Editing a nanobody against an AlpA family transcriptional regulator

The target is an AlpA family transcriptional regulator from Oxalobacteraceae: MNQPKKFLRLPAVIDIVGIQRTAIYERIKAGNFPKPISLGPRAVVWDSTEIASWQEDCIASARSPTPT

The starting nanobody, numbered sequentially along its chain, is: DVQLVESGGGLVNPGGSLRLSCAASGRTGILQLMGWFRQAPGKEREFVVAIRISGRTHDAVSLEGRFTISRDNAKNTVYLQINSLRPEDTAVYYCASVRNGRYNINYLPEDFAYWGQGTLVTVSS

A model of the two together, with the target as the first chain:
């Protein structure tokens, strides 16, 4: 059985990705960061697998050779 | 400024297999997300499958695992292996990509900024 996904609140997301609240929400507005999930009026979380996927894209892009 | 060129379409018998390729060129670097749509006659363009630069894949649920995507990042190229072909798979297959940096998409045609010319796959009946 797969383990349950982790829901991350904003402080944990900031700690994991290393960018602050304002920058995260600006990226979300632009479509450049995983959208949060609303569990209720005051319960906004992120899927940990989507955060990891976003990080993996960033890492792979940064390590890709520049075409010549 | 990004060009996507598909190849590999053609006429195949039911139950057969076909491998499509899509090469990206232009001033873009390695594309973060590349994928495939298809459009059957008289129907809307529909999402098939996509692959991220990390190798993570995203499949349309209805395809029953018959479509396998892979990529070669050094060549900025993706491949679509289509197995167990059926007449209903007859369509023009389009390669598509998003602007690098875009992450949060719904896999709809309007989410994709770059499109190839399409390659026709015909499955005889």
């Amino acid at each position: 059985m797969n383990q349950p996904k982790k829901f991350l609140r904003l402080p944990a997301v900031i700690d994991i990705v290393g960018i602050q609240r304002t920058a995260i929400y600006e990226r979300i507005k632009a479509g450049n960061f995983p959208k949060p999930i609303s569990l209720g009026p005051r319960a906004v979380v992120w899927d940990s697998t989507e955060i990891a996927s976003w990080q993996e894209d960033c890492i792979a892009s940064a390590r890709s050779p520049t075409p010549t | 400024d990004v060009q996507l060129v598909e190849s590999g379409g053609g006429l195949v018998n039911p139950g057969g297999s076909l491998r499509l390729s899509c090469a990206a060129s232009g001033r873009t670097g390695i594309l973060q997300l590349m994928g495939w749509f298809r459009q059957a006659p008289g129907k809307e363009r529909e999402f098939v499958v996509a692959i991220r630069i990390s190798g993570r894949t995203h499949d349309a649920v209805s395809l029953e695992g018959r479509f396998t995507i892979s990529r070669d990042n050094a060549k900025n190229t993706v491949y679509l292996q289509i197995n167990s072909l059926r007449p209903e798979d007859t369509a023009v297959y389009y390669c598509a990509s998003v602007r690098n940096g875009r992450y949060n998409i719904n896999y709809l045609p309007e989410d994709f900024a770059y499109w190839g010319q399409g390659t026709l796959v015909t499955v005889s009946s």

Every structure and binding effect here is a computer prediction, not a measurement.

Is R27G+I30V+G101N+N104E predicted to make the binder hold the target more tightly or more loosely? In CDR1, Arg27 has no lasting contact and Ile30 rests on target Ser64 and Pro65. In CDR3, Gly101 grazes target Asn32, while Asn104 lies against target Gly31 and Lys35, pairing backbones with Gly31. Tighter binding is predicted, and all four edits enter the running best. Val30 meets target Ser64 and Pro67. Glu104 keeps the old contacts, adds target Pro34 and hydrogen-bonds to the Lys35 backbone. That fuller grip may outweigh repulsion from target Glu50, though no edit is tested alone.

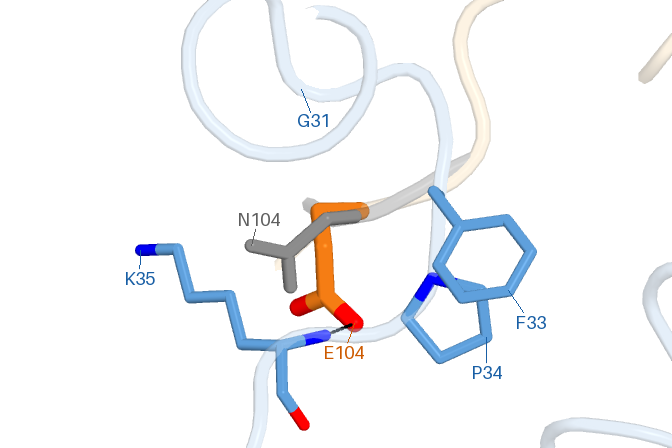
N104E beside target Gly31, Pro34 and Lys35, with the old side chain gray, the new one orange and the target's residues blue. These views use one predicted model apiece and draw its polar contacts as dashes; the description keeps to bonds found in a majority of the models.

Is Q32K+S54Y+R102L harmful or helpful to the complex? Binder Gln32 brushes target Asp57 and Ser61. Ser54, in CDR2, touches target Glu56 and hydrogen-bonds to Asp57. Arg102, in CDR3, rests on target Gly31 and bonds to the Ala30 backbone. The edits are predicted to be very harmful, and no reliable complex emerges. Leucine cannot donate arginine's hydrogen bond, and tyrosine may be too large for serine's place against the target helix.

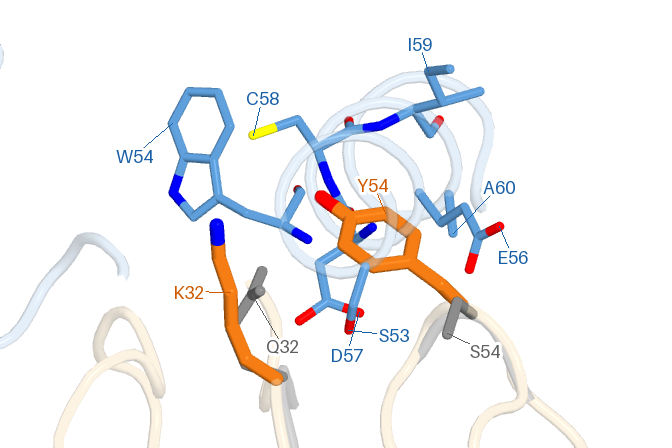
S54Y and Q32K laid onto the earlier design's pose, near target Glu56, Asp57 and Cys58.

Is G29N+Y103D expected to bind less well than the running best? Binder Gly29 skims target Pro67. Tyr103, in CDR3, nestles among target Asn32, Phe33, Pro34, Ser53 and Trp54, hydrogen-bonds to Glu50 and Ser53, and pairs backbones with Gly31. Yes, far weaker binding is expected, with no convincing placement. The likely cause is that aspartate leaves the ring's pocket unfilled and brings negative charge toward target Glu50.

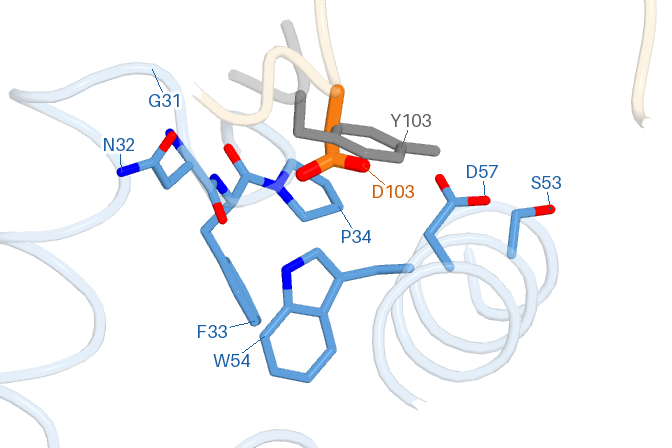
Y103D with target Phe33, Pro34, Ser53 and Trp54.

Does I53L+R102I+Y103I+E104P strengthen or weaken the modelled complex? Ile53, in CDR2, lies on target Asp57, Ala60 and Ser61, while binder residues 102 to 104 grip the target loop around Gly31. It is predicted to weaken it greatly, leaving the binder's position uncertain. Isoleucines offer no side-chain hydrogen bonds and proline has no backbone NH, so CDR3 probably loses much of its hold.

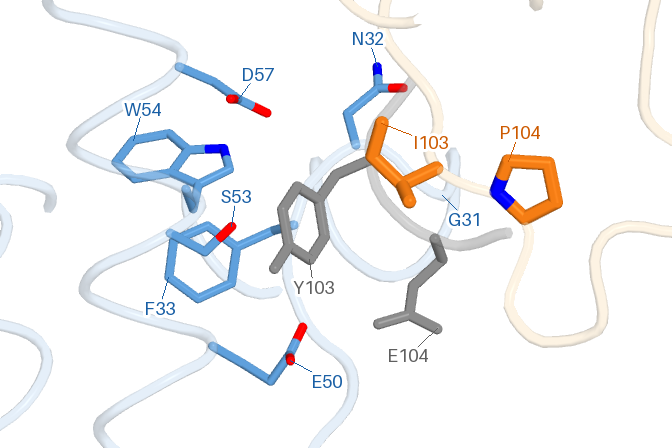
Y103I and E104P laid onto the earlier design's pose, near target Gly31, Glu50 and Trp54.

Is I53Y+S54H+R102T predicted to bind more tightly or more loosely than the running best? Binder Ile53 and Ser54 sit against the target helix around Asp57, and Arg102 reaches the target Ala30 backbone. Much looser binding is predicted, without a dependable pose. Two rings may crowd the helix, and threonine is probably too short to replace arginine's bond.

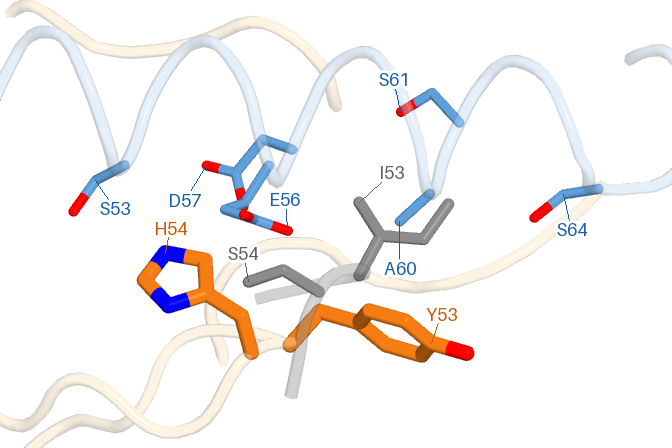
S54H and I53Y facing target Glu56, Asp57, Ala60 and Ser61.

Is R102K+E104L harmful or helpful? Both old residues hydrogen-bond to the target's backbone, Arg102 at Ala30 and Glu104 at Gly31 and Lys35. The computed effect is severely harmful. Lys102 only grazes target Ala30, Gly31 and Asn32, Leu104 makes no lasting contact, and binder Tyr103 loses a hydrogen bond to target Glu50. Keeping a positive charge at 102 does not rescue this pair, and the result suggests that Tyr103 relies on its neighbours to seat it.

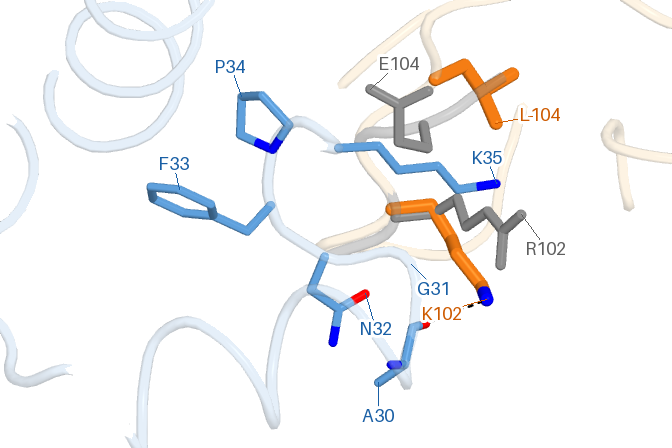
E104L and R102K along the target loop from Ala30 to Lys35.

Would I53Q+N101L+Y103H be expected to bind less well than the running best? Binder Ile53 covers target Asp57, Ala60 and Ser61, Asn101 brushes target Asn32, and Tyr103 fills the pocket by target Trp54. Yes, much poorer binding is expected, and the model finds no clear arrangement. Histidine is aromatic but shorter than tyrosine, so it may miss target Glu50 and Ser53, while glutamine makes position 53 polar.

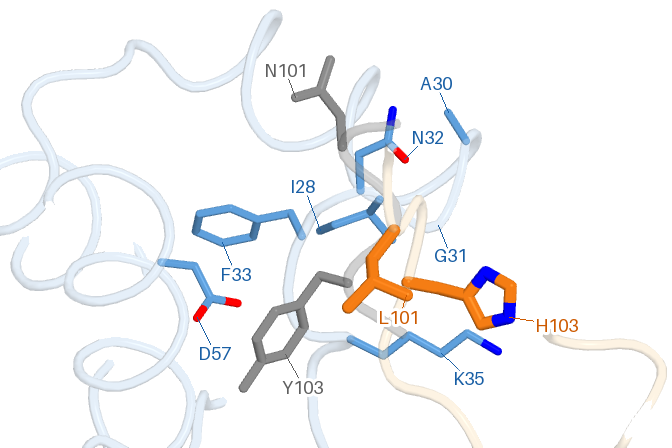
Y103H and N101L laid onto the earlier design's pose, near target Gly31, Asn32 and Phe33.

Does G29L+N101Y+R102Y strengthen or weaken the modelled complex? Binder Gly29 and Asn101 lightly touch target Pro67 and Asn32 respectively, and Arg102 bonds to the target Ala30 backbone. It is predicted to weaken it sharply, with no trustworthy pose. Adjacent tyrosines may fit poorly against this target turn, and arginine's bond is presumably lost.

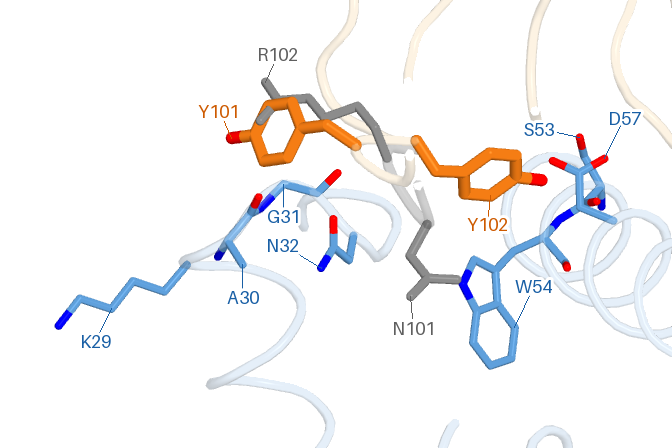
R102Y and N101Y laid onto the earlier design's pose, near target Ala30, Gly31 and Asn32.

Is predicted binding tighter or looser with G29L+R56H? Binder Gly29 skims target Pro67, while Arg56, in CDR2, leans on target Ser53 and forms a salt bridge with Glu56. Binding is modelled as far looser. Leu29 finds no stable partner, and His56 hydrogen-bonds to target Glu56 without the salt bridge. Binder Val30 gains target Ser61, but binder Arg52 no longer lies snugly on target Asp57. A shorter, mostly neutral histidine probably suits this acidic helix less well.

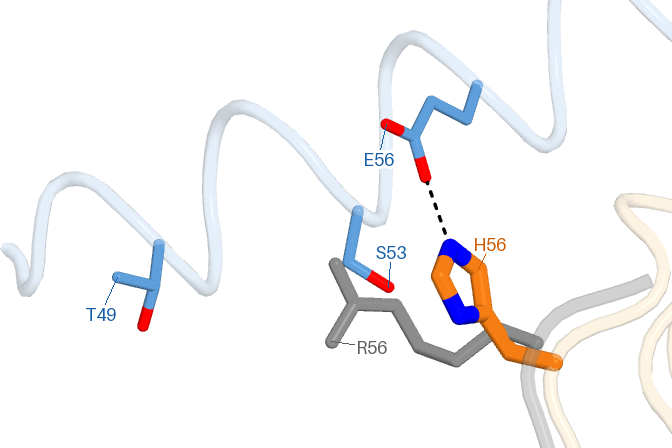
R56H beside target Thr49, Ser53 and Glu56.

Does I53Q+S54R+E104S harm or help the complex? Binder Ile53 and Ser54 meet the target helix around Asp57, and Glu104 runs alongside target Gly31, Pro34 and Lys35. It is predicted to do great harm, and no settled complex appears. Arginine might seem a match for target Glu56 and Asp57, but it may lack room there. The other two edits could also cost surface contact.

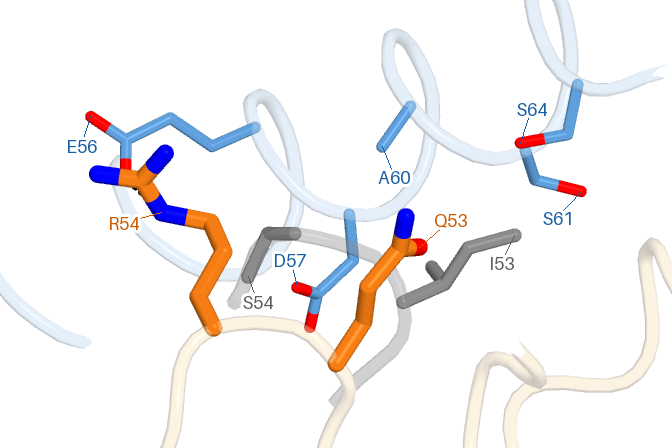
S54R and I53Q facing target Glu56, Asp57, Ala60 and Ser61.

Is weaker binding expected from R52T+I53K? Arg52, in CDR2, lies against target Asp57 and forms a salt bridge with it, and binder Ile53 covers target Asp57, Ala60 and Ser61. Yes, far weaker binding is predicted, with the pose left in doubt. Moving the positive charge one position along apparently cannot replace that salt bridge, and it also gives up a compact nonpolar side chain.

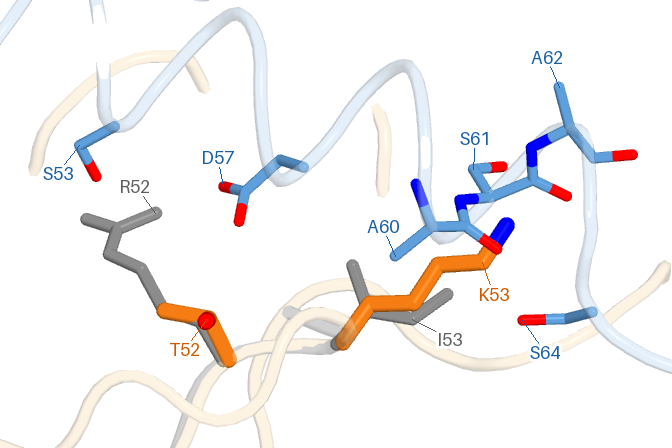
I53K and R52T laid onto the earlier design's pose, near target Asp57, Ala60 and Ser61.

Does G29F+Q32R+R99E strengthen or weaken the modelled complex? Binder Gly29 skims target Pro67, Gln32 brushes target Asp57 and Ser61, and Arg99, in CDR3, has no lasting contact. It is predicted to strengthen it, so this becomes the running best. Arg32 now rests on target Cys58, Phe29 lightly touches target Thr66 and Pro67, and Glu99 stays out of contact. Arginine's reach may help fill a gap by the helix, though the credit cannot be divided among the three.

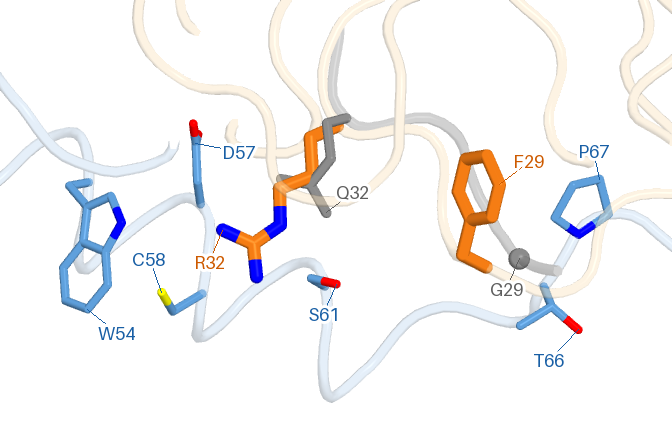
Q32R and G29F with target Cys58, Ser61, Thr66 and Pro67.

Is I53L+S54K predicted to bind more tightly or more loosely than the running best? Binder Ile53 still covers target Asp57, Ala60 and Ser61, and Ser54 touches target Glu56 and bonds to Asp57. Much more loosely, the model predicts, offering no credible pose. As with the earlier arginine, a positive charge at 54 fails to rescue the variant. Serine's small size, isoleucine's branching or both may matter more.

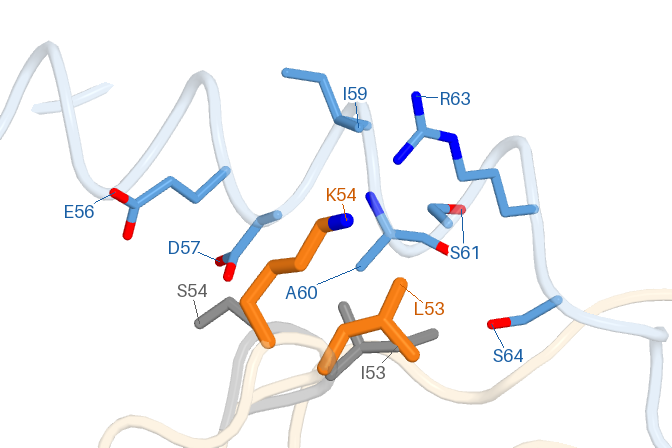
I53L and S54K laid onto the earlier design's pose, near target Glu56, Asp57 and Ala60.

Is V30I+R32W+N101S+E104N harmful or helpful? In the running best, Val30 meets target Ser61, Ser64 and Thr66, Arg32 rests on target Cys58, Asn101 lies against target Asn32, and Glu104 bonds to the target Gly31 and Lys35 backbone. It is computed to be very harmful, with no firm placement. Ile30 and Asn104 both occur in the starting complex, so they are unlikely to be the whole explanation. Bulky tryptophan or shorter serine may contribute.

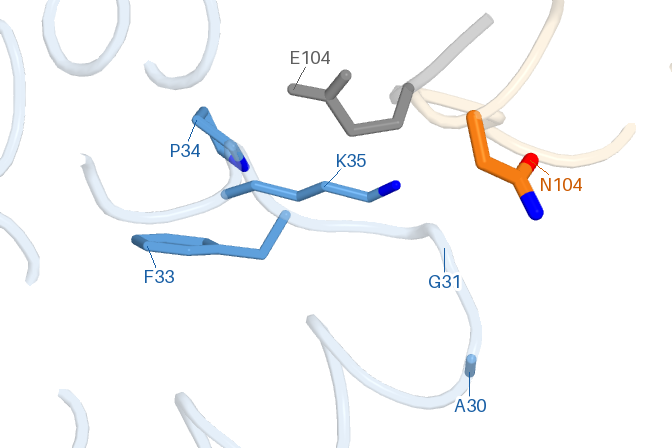
E104N with target Gly31, Pro34 and Lys35.

Is L31I+N100D expected to bind less well than the running best? Leu31, in CDR1, rests on target Pro67, and Asn100, in CDR3, has no regular partner. No, better binding is expected, and both edits are carried forward. Ile31 keeps the Pro67 contact, and Asp100 just reaches target Asn32. Such small contact changes do not explain the gain.

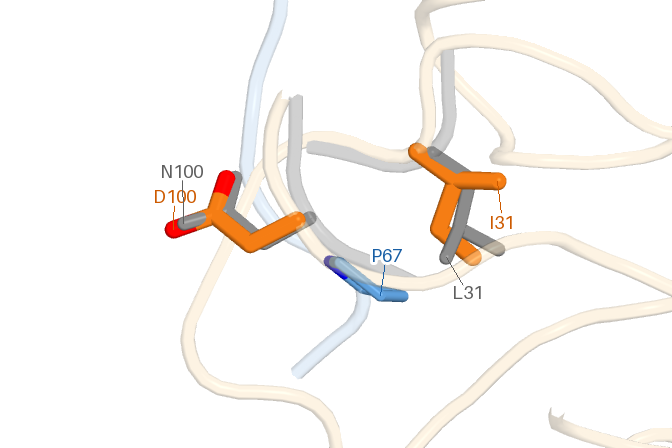
L31I and N100D, with target Pro67.

Does F29S+R52G strengthen or weaken the modelled complex? Binder Phe29 grazes target Thr66 and Pro67, and Arg52 holds the salt bridge to target Asp57. It is predicted to weaken it drastically, and the binder finds no definite position. Position 29 was a small glycine in earlier well-formed complexes, so losing the salt bridge is the likelier cause.

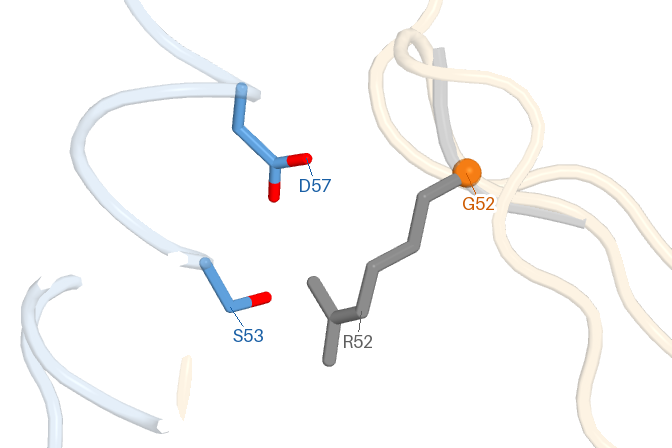
R52G laid onto the earlier design's pose, near target Ser53 and Asp57.

Is R56S+D100Y+N101S+Y103N predicted to give a tighter or a looser complex? Binder Arg56 now hydrogen-bonds to target Ser53, Asp100 and Asn101 flank target Asn32, and Tyr103 occupies its pocket. A far looser one is predicted, with no reliable structure. Asparagine probably cannot fill tyrosine's space, and serine lacks arginine's reach, so two supports may go at once.

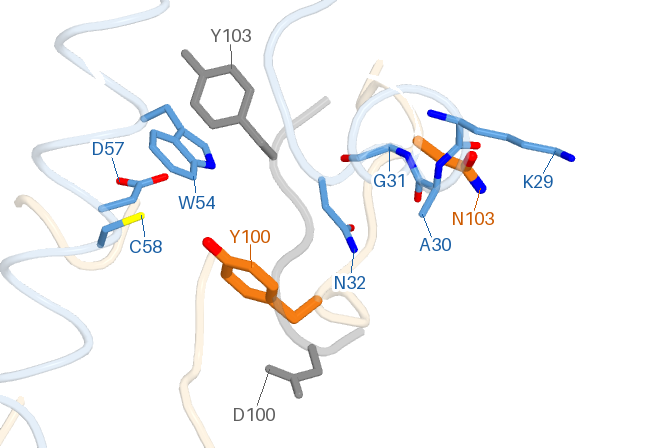
Y103N and D100Y laid onto the earlier design's pose, near target Gly31, Asn32 and Trp54.

Is G27R+V30I+R32W+E104N harmful or helpful? Binder Gly27 by now pairs backbones with target Pro67. Val30 meets target Ser61, Ser64 and Thr66, Arg32 rests on target Cys58, and Glu104 bonds to the target Gly31 and Lys35 backbone. The predicted harm is large. Trp32 lies on target Asp57 and Ser61, and binder Tyr103 gains a bond to the target Trp54 backbone. But Arg27 loses contact, Ile30 only grazes Ser61, and Asn104 touches Lys35 without the hydrogen bonds. Binder Ile31 and framework Asn76 also lose their holds on the target's tail, suggesting that a reshaped CDR1 lets it slip.

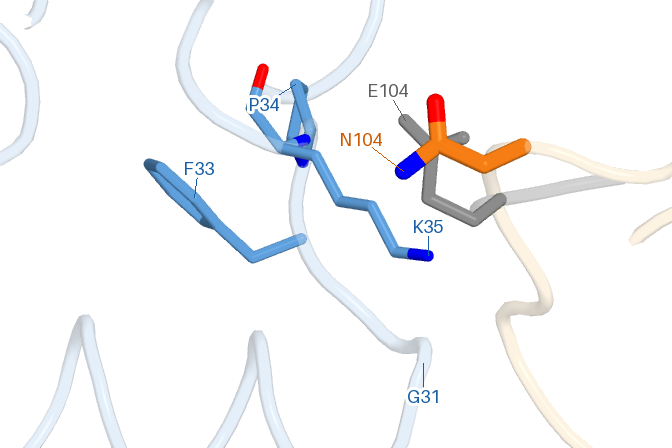
E104N beside target Gly31, Phe33, Pro34 and Lys35.

The best design overall carries R27G+G29F+I30V+L31I+Q32R+R99E+N100D+G101N+N104E. It has a confidently modelled interface and is predicted to bind far better than the start.

Its sequence is: DVQLVESGGGLVNPGGSLRLSCAASGGTFVIRLMGWFRQAPGKEREFVVAIRISGRTHDAVSLEGRFTISRDNAKNTVYLQINSLRPEDTAVYYCASVEDNRYEINYLPEDFAYWGQGTLVTVSS

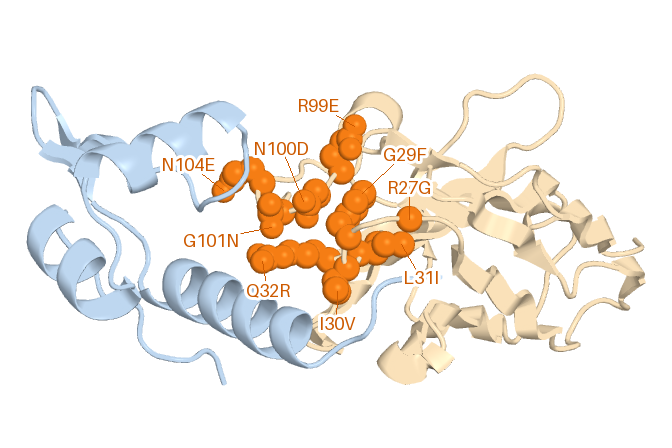
The whole final complex, with the target pale blue, the binder pale orange and the side chains that differ from the start as orange spheres.

What does this target want from a binder? The predictions favor a tyrosine at binder position 103, with a ring to fill the pocket by target Phe33, Pro34 and Trp54 and a hydroxyl for its polar rim. Around it they favor Asn101, Arg102 and Glu104, which follow the target loop, the latter two hydrogen-bonding to its backbone. Against the acidic helix, they favor Arg52 for the salt bridge to target Asp57, a branched nonpolar Ile53, a small hydrogen-bonding Ser54 and a long Arg56 reaching target Ser53. In CDR1 they favor Arg32 against target Cys58, with Gly27, Val30 and Ile31 holding the end of the helix and the tail, helped by Gly26 and framework Asn76.

The predictions argue against replacing binder Tyr103, removing the arginines at 52, 56 or 102, enlarging Ser54, swapping Ile53 or Glu104, or putting tryptophan at 32. Every edit came in a group, so these preferences are inferred from combinations. The predicted gains all come from adjusting CDR1 and CDR3 while leaving CDR2, Arg102 and Tyr103 intact.